# A nanobody interface with a Bacteroides DUF4248 protein

The target was a DUF4248 domain-containing protein from an uncultured Bacteroides species.

Target sequence: MIQEKETKKYPYMGCYLFTKVAAMYFSTYTRADVCKRCFIEKIEEDKELYEKLKATEFTVTNKYVTPKQMSLIIEYWGIPYGI

Starting nanobody, numbered sequentially along the chain: QVQLVESGGRLVQTGGSLRLSCAASGDTSGEIAEGWFRQAPGKEREFVAAINKRIGVPYYADSVAGRFTISRDNAKNTVALQMNSLKPEDTAIYYCAAEVRVLSLVFVTYWGQGTQVTVSS

A model of the two together, with the target as the first chain:
């Protein structure tokens, strides 16, 4: 039986607010500070992703996530809710 | 290619519980997330729940939050949806879905064939 499928490509986009990225990935939480805390925690736990991000001058204190940083996150975590 | 097979759909009464299961097979090396969608007659397919492999945090639609629980068994490569406090509006065909990264920034969603859940009054 042939399985149904859908293909999606994610294009490069502009910068995102760090807190917006957190809200998109951790939308199950209602408070922005909880989303941000969870986002930081999960980034630091994902050692492979975190090492690649650090090579792009990423820190968990940055206000913005650059297009390259966002593409790395999407590569590992997939397309977030709300894009 | 990934193949998804759902099981567990049946007739239950309002207030009852049901557990759906989804088994994934094939080339799952790029798997990012698995989830459940549902489609009631005359309505568009709607999101129910998902769980991301690397993040591990579940997501739920507002209509099912607190009643449904999604879980993943990484060793068996299965995903389950525990449905409690069922209502007639939960009646639908439930589809398992898997998101797989096939190339950098290119993703494919695979769908199962669906399992019917009917909640009687």
């Amino acid at each position: 039986m042939i399985q149904e499928k859908e293909t999606k490509k994610y294009p490069y986009m502009g910068c995102y607010l760090f807190t917006k990225v957190a809200a998109m990935y951790f939308s199950t939480y209602t408070r922005a500070d909880v989303c941000k805390r969870c986002f930081i925690e999960k980034i630091e736990e994902d050692k492979e992703l975190y090492e690649k991000l650090k090579a792009t001058e990423f820190t968990v204190t940055n206000k913005y996530v650059t297009p390259k940083q966002m593409s790395l996150i999407i590569e590992y975590w997939g397309i977030p809710y709300g894009i | 290619q990934v193949q998804l097979v759902e099981s567990g759909g049946r007739l239950v009464q309002t207030g009852g519980s049901l557990r759906l299961s989804c088994a994934a097979s094939g080339d799952t090396s790029g798997e990012i997330a698995e989830g459940w969608f549902r489609q009631a007659p005359g309505k568009e397919r709607e999101f129910v729940a998902a769980i991301n492999k690397r993040i591990g945090v579940p997501y739920y639609a507002d209509s099912v939050a607190g009643r449904f629980t999604i879980s993943r068994d990484n060793a068996k490569n299965t995903v389950a949806l525990q449905m409690n406090s069922l209502k007639p509006e939960d009646t639908a065909i439930y589809y398992c879905a898997a998101e797989v990264r096939v190339l950098s920034l290119v993703f494919v969603t695979y769908w199962g064939q669906g399992t019917q859940v009917t909640v009687s009054s």

All structures and binding outcomes here were computed, and none was measured experimentally.

## CDR2 and its neighbors

The first mutant changed valine 57 to tryptophan and tyrosine 59 to leucine in CDR2, and glutamate 99 to isoleucine in CDR3. Val57 had rested against target Phe26 and Tyr29, while the other two only grazed the target. For this binder, the edits were predicted to hinder binding severely. No reliable pose emerged, so the cause was unclear. The starting design remained the template, the best design so far and the basis for the next mutant.

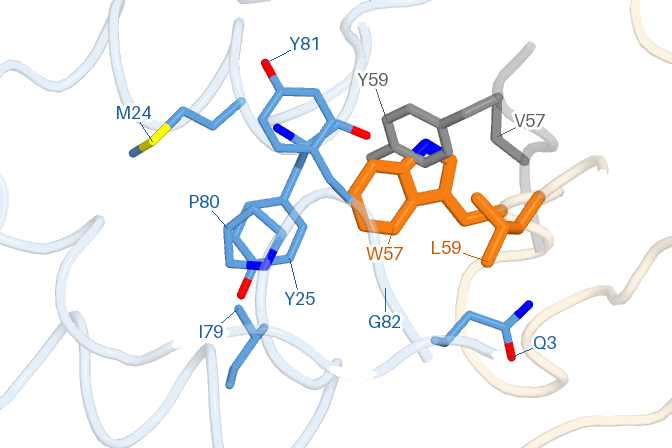
Valine 57 to tryptophan and tyrosine 59 to leucine near target Tyr25 and Tyr81, with old side chains gray, new ones orange and target residues blue. In every panel, a dashed line is a polar contact in that particular model; the text counts only contacts that most of the models share.

The next combined arginine 54 to glycine, isoleucine 55 to glutamate and, in CDR3, phenylalanine 107 to serine. Arg54 had formed a salt bridge with target Asp46, Ile55 had touched target Phe26, Lys42 and Trp77, and Phe107 had covered target Ile74, Gly78 and Ile79. Applied to the template, the edits strongly disfavored predicted binding. The pose was uncertain, but losing a charge pair and two hydrophobic side chains was a plausible cause.

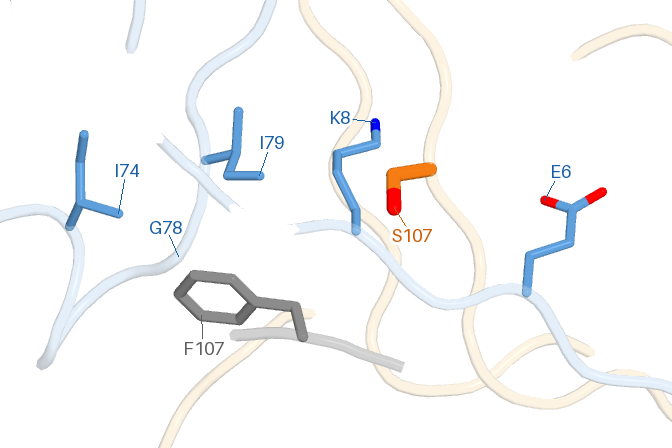
Phenylalanine 107 to serine, overlaid on the template's pose, beside target Ile74, Gly78 and Ile79.

## CDR3 along the target's N-terminal strand

Valine 106, which leaned on target Lys9, was changed to isoleucine. As a result, predicted affinity held, and the template stayed. Ile106 touched the same lysine, so its extra carbon apparently added little.

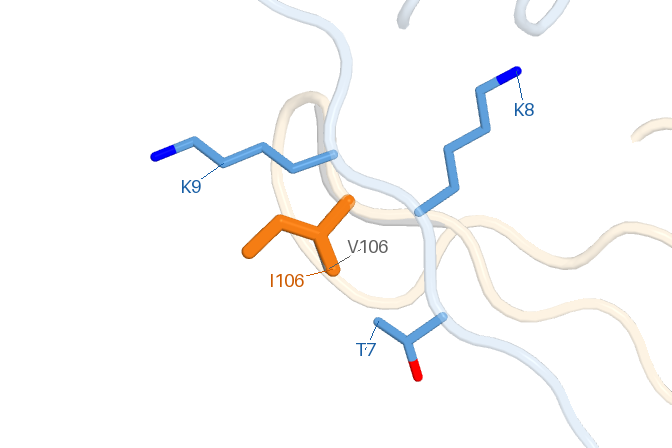
Valine 106 to isoleucine beside target Thr7, Lys8 and Lys9.

Valine 57 to tyrosine, tyrosine 59 to phenylalanine and phenylalanine 107 to leucine altered the side chains facing target Phe26, Tyr25 and Ile74, respectively. The computed result was much weaker binding. The complex could not be placed reliably, although all three positions remained largely hydrophobic. Shape may therefore have mattered at one or more of them.

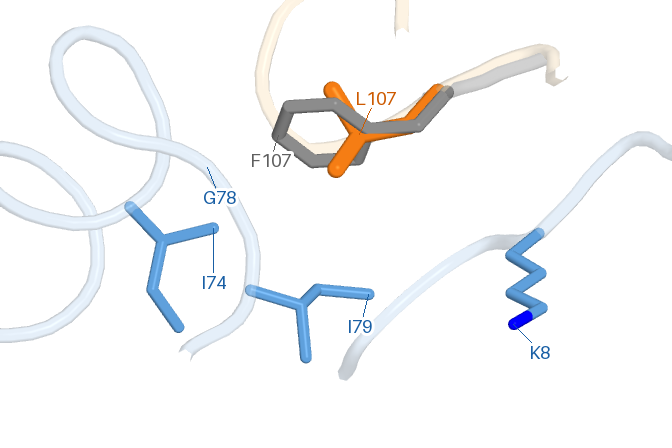
Phenylalanine 107 to leucine near target Ile74, Gly78 and Ile79.

Valine 108, lying against target Lys5 and Thr7, became threonine. This left modelled affinity essentially unchanged, and the template was retained. Thr108 kept the Lys5 contact and hydrogen-bonded to Thr7, while binder Trp111 gained a backbone hydrogen bond to target Gln3. The hydroxyl's new bond perhaps only repaid the cost of shedding water.

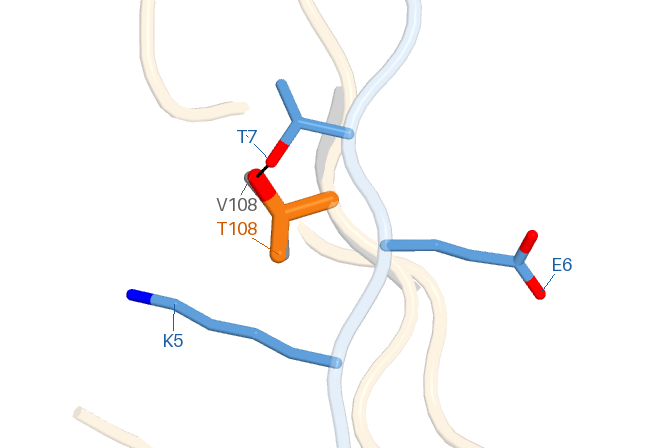
Valine 108 to threonine beside target Lys5, Glu6 and Thr7.

Another mutant joined isoleucine 55 to leucine, phenylalanine 107 to isoleucine and threonine 109 to serine. Ile55 had lain against target Phe26 and Trp77, Phe107 against target Ile74 and Ile79, and Thr109 had paired backbones with target Glu6. For this binder, the combination hindered predicted binding. No dependable pose showed which edit was responsible, but keeping each residue's chemical class was not enough.

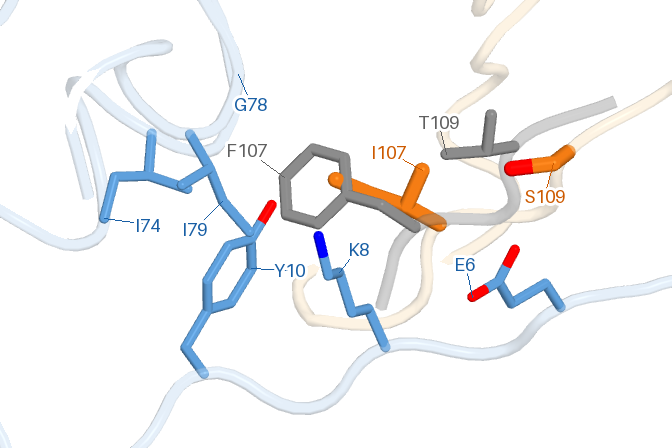
Phenylalanine 107 to isoleucine and threonine 109 to serine near target Glu6, Lys8, Ile74 and Ile79.

Isoleucine 32 to aspartate, in CDR1, accompanied valine 106 to tyrosine and valine 108 to tyrosine. Ile32 had touched target Trp77, and the valines had lined the target strand from Lys5 to Lys9. Applied to the template, the edits disfavored binding in the model. With the pose unresolved, either a carboxylate beside Trp77 or bulky rings along the strand could have been at fault.

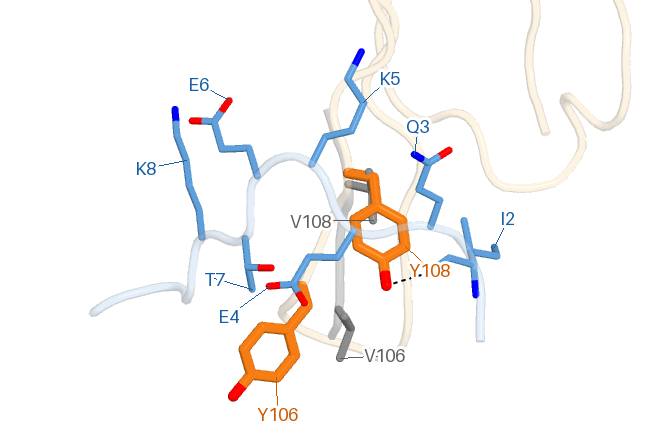
Valine 106 to tyrosine and valine 108 to tyrosine along the target segment from Ile2 to Lys8.

Threonine 109, backbone-bonded to target Glu6, was replaced by isoleucine. Predicted affinity held as a result, and the edit was not carried forward. Ile109 preserved the pairing and also reached target Lys8. Both residues are beta-branched and suit strands, which may explain their equivalence.

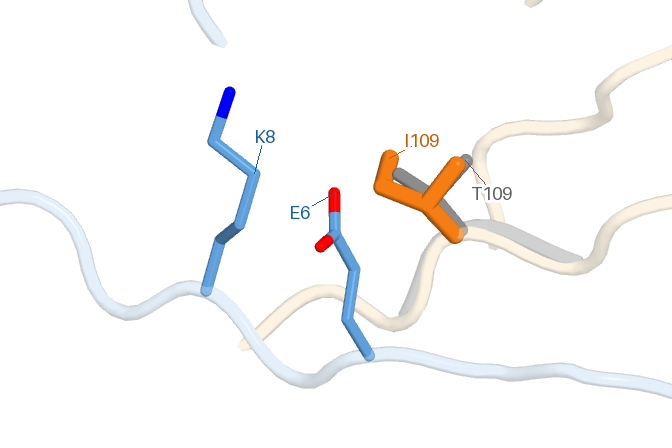
Threonine 109 to isoleucine beside target Glu6 and Lys8.

## The patches around target Ile74 and Trp77

Phenylalanine 107 to glutamine was made alone. The old residue had paired backbones with target Lys8 and laid its ring across target Ile74, Gly78 and Ile79. The calculation gave weaker binding, without a trustworthy pose. Glutamine could offer the same backbone bonds, so the loss probably came from removing a broad nonpolar ring from a hydrophobic patch.

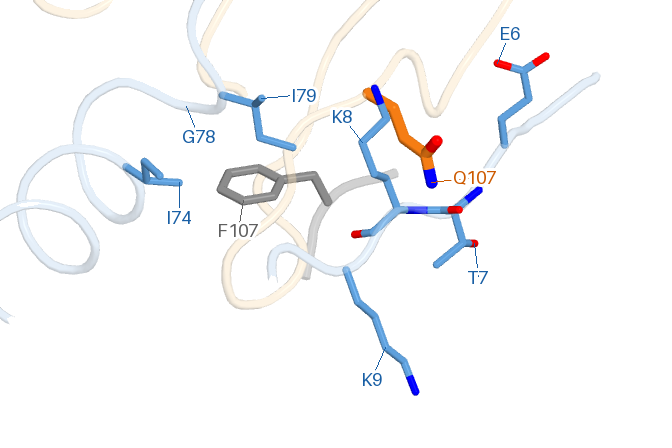
Phenylalanine 107 to glutamine, overlaid on the template's pose, near target Lys8, Ile74 and Ile79.

Arginine 54 to leucine, tyrosine 59 to glycine and phenylalanine 107 to leucine affected the salt bridge to target Asp46, a glancing contact with target Tyr25 and the ring over target Ile74. Together they sharply lowered predicted affinity. The binder's placement was uncertain. Leucine could supply neither the charge nor the flat ring, though the contributions could not be separated.

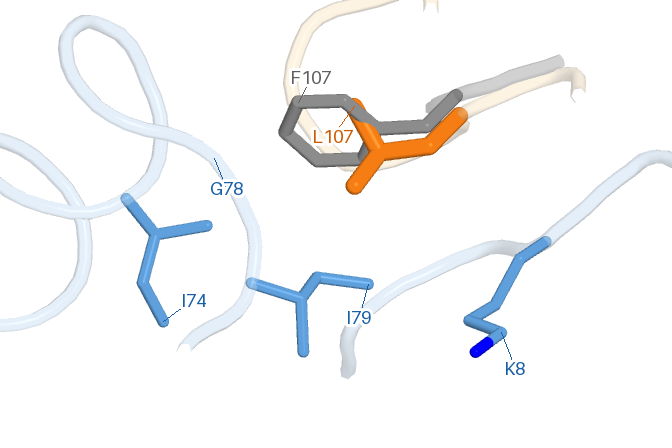
Phenylalanine 107 to leucine, overlaid on the template's pose, near target Ile74, Gly78 and Ile79.

Within CDR2, arginine 54 to histidine came with valine 57 to serine and tyrosine 59 to isoleucine. These residues had faced target Asp46, Phe26 and Tyr25, respectively. For this binder, the set was expected to hinder binding. No clear pose resulted. Histidine, short and mostly neutral, may have been a poor partner for Asp46, and serine offered Phe26 little nonpolar surface.

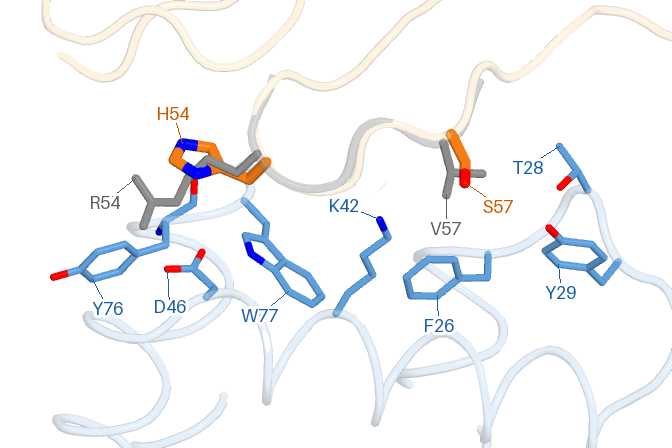
Arginine 54 to histidine and valine 57 to serine near target Phe26, Tyr29, Asp46 and Trp77.

Proline 58, a CDR2 residue that just brushed target Thr28, became threonine. Applied to the template, this edit favored predicted binding, and the mutant became the new template. Thr58 brushed the same residue, so the contacts did not explain the gain. Releasing proline's backbone constraint may have let the loop settle better.

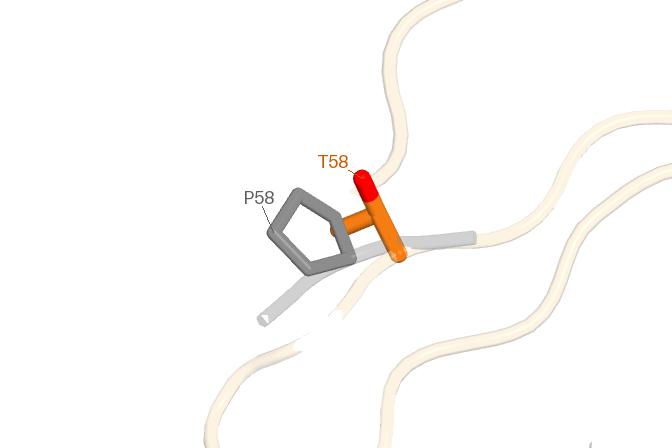
Proline 58 to threonine, with no target residue near enough to draw.

Arginine 54 to tryptophan was then made alone. Besides its salt bridge to target Asp46, the arginine had lain against target Tyr76 and Trp77. As a result of the edit, computed affinity fell steeply, and no convincing pose remained. Despite its aromatic neighbors, the position seemed to need a long, flexible side chain with a positive tip.

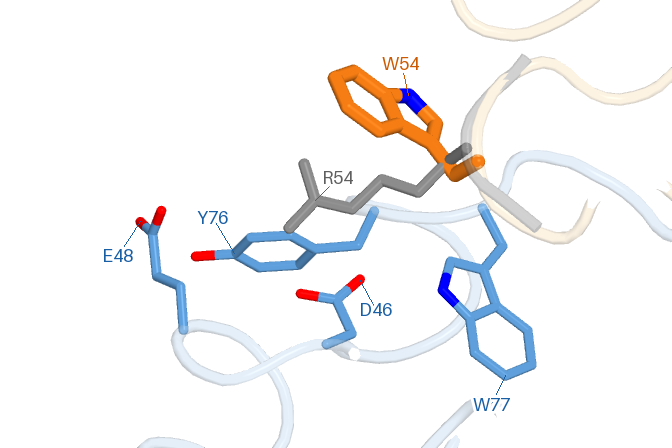
Arginine 54 to tryptophan near target Asp46, Glu48, Tyr76 and Trp77.

## The target's helix end and C-terminal tail

One mutant brought together isoleucine 32 to lysine, glutamate 99 to glutamine and valine 108 to threonine. Ile32 had touched target Trp77, Glu99 had skimmed target Gly78, Ile79 and Ile83, and Val108 had rested on target Lys5 and Thr7. The computed outcome was tighter binding, and all three edits entered the template.

Lys32 hydrogen-bonded to the backbone of target Glu75 and Tyr76, at the end of a helix, where exposed carbonyls generally welcome a positive charge. Gln99 bonded to the backbone of target Ile79, and Thr108 to target Thr7. Binder Phe47 and Ala50 now met target Ile83, and binder Tyr59 met target Tyr81. Since Thr108 alone had been neutral, the gain probably involved Lys32, Gln99 or both.

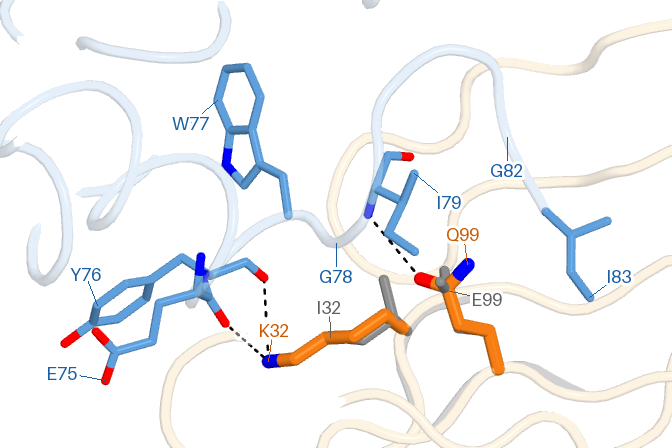
Isoleucine 32 to lysine and glutamate 99 to glutamine near target Glu75, Tyr76, Trp77, Ile79 and Ile83.

Lysine 32, with its bonds to the target's helix end, was next changed to histidine. This lowered predicted affinity, so lysine stayed. His32 still touched target Trp77 and Gly78 but lost the backbone bonds, and binder Gln99 lost its bond to target Ile79. Lysine's reach and charge appeared to support this polar network.

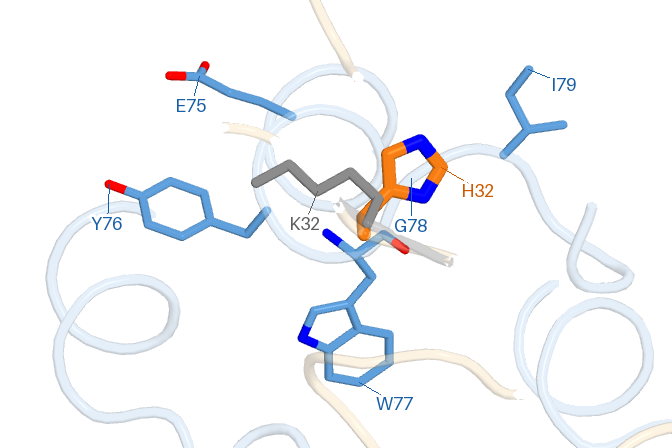
Lysine 32 to histidine near target Glu75, Tyr76, Trp77 and Gly78.

## The rim of the interface

Lysine 53 in CDR2, which had no consistent target contact, became valine. For this binder, the edit was predicted to be neutral, and it was not kept. Val53 also found no partner, probably explaining the indifference, although binder Tyr59 lost touch with target Gly82.

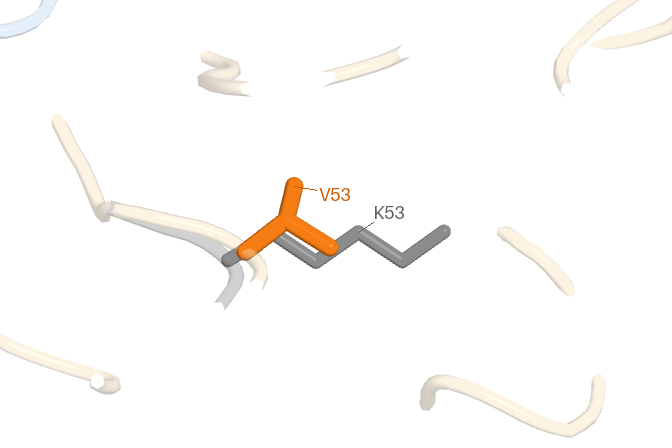
Lysine 53 to valine, with no target residue close enough to show.

Glutamate 31 in CDR1, likewise without a lasting contact, became isoleucine. Applied to the template, the edit left modelled binding about the same and was not adopted. Ile31 did not engage the target either. Binder Phe47 and Tyr59 lost contact with target Ile83 and Gly82, respectively, at no evident cost.

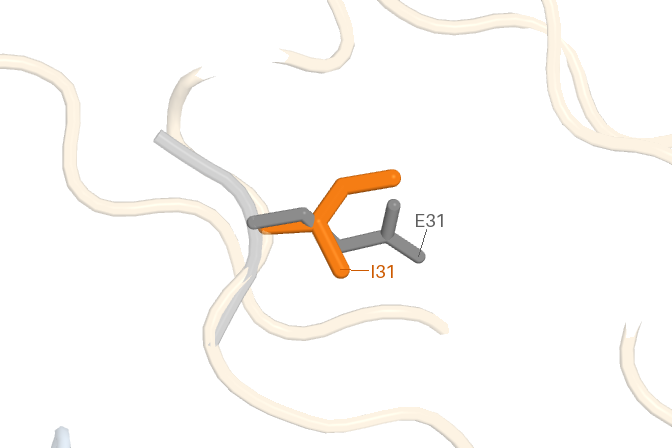
Glutamate 31 to isoleucine, with no target residue within drawing range.

## Contacts with target Tyr25 and Glu75

Glutamate 34 to tyrosine, in CDR1, was combined with tyrosine 59 to serine and, in CDR3, arginine 101 to glycine. Glu34 had grazed target Ile83. Tyr59 had bonded to the backbone of target Tyr25 and touched target Tyr81 and Gly82, while Arg101 had formed a salt bridge with target Glu75. As a result of the edits, predicted affinity decreased greatly. Tyr34 still only grazed Ile83, Ser59 merely brushed target Thr28, and Gly101 made no stable contact. Binder Lys32 also parted from target Tyr76. These losses presumably outweighed the scattered contacts gained elsewhere.

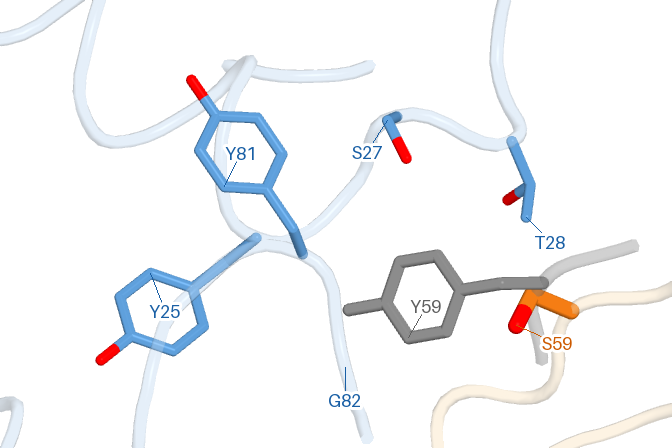
Tyrosine 59 to serine near target Tyr25, Thr28, Tyr81 and Gly82.

Arginine 54 to asparagine, arginine 101 to histidine and phenylalanine 107 to threonine replaced the partners of target Asp46, Glu75 and the Ile74 patch. The model gave far weaker binding. Asn54 bonded to the backbone of target Tyr76, and His101 touched target Ile74 and Glu75, but both salt bridges were gone. Thr107 kept its pairing with target Lys8 yet reached only Ile79 of the patch. The shorter side chains apparently could not replace the lost charges and coverage.

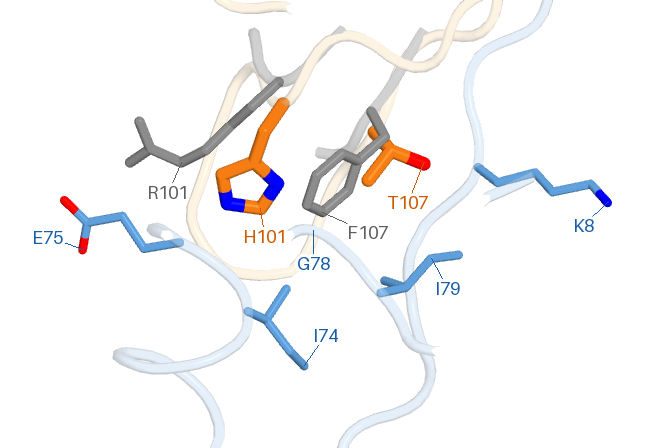
Phenylalanine 107 to threonine and arginine 101 to histidine near target Lys8, Ile74, Glu75 and Ile79.

## The interface as a whole

The best design carried isoleucine 32 to lysine, proline 58 to threonine, glutamate 99 to glutamine and valine 108 to threonine. It was predicted to bind far better than the starting nanobody, with moderate confidence in the interface.

Final sequence: QVQLVESGGRLVQTGGSLRLSCAASGDTSGEKAEGWFRQAPGKEREFVAAINKRIGVTYYADSVAGRFTISRDNAKNTVALQMNSLKPEDTAIYYCAAQVRVLSLVFTTYWGQGTQVTVSS

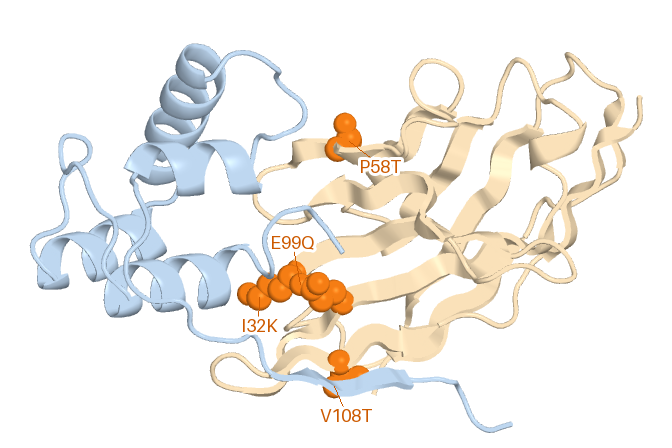
The final complex, with the target pale blue, the binder pale orange and side chains differing from the start as orange spheres.

The predictions favored a binder that paired its backbone, from CDR3 into the framework, with target Glu4 through Tyr10 and held Phe107 over target Ile74, Gly78 and Ile79. They also favored Arg54 opposite target Asp46 and Lys32 at the helix end. Edits made alone supported all three side chains, as well as threonine over proline at binder position 58.

With less certainty, since they were changed only in combinations, the models favored hydrophobic Ile55 and Val57 against target Phe26, Tyr59 between target Tyr25 and Tyr81, a neutral amide at 99 beside target Ile79, and Arg101 opposite target Glu75. Binder positions 106, 108 and 109 tolerated beta-branched swaps, while hydrophobic edits at 31 and 53 brought nothing. The chief things to avoid, by these predictions, were removing the positive charges at 32 and 54 and replacing the ring at 107 with a smaller or polar side chain.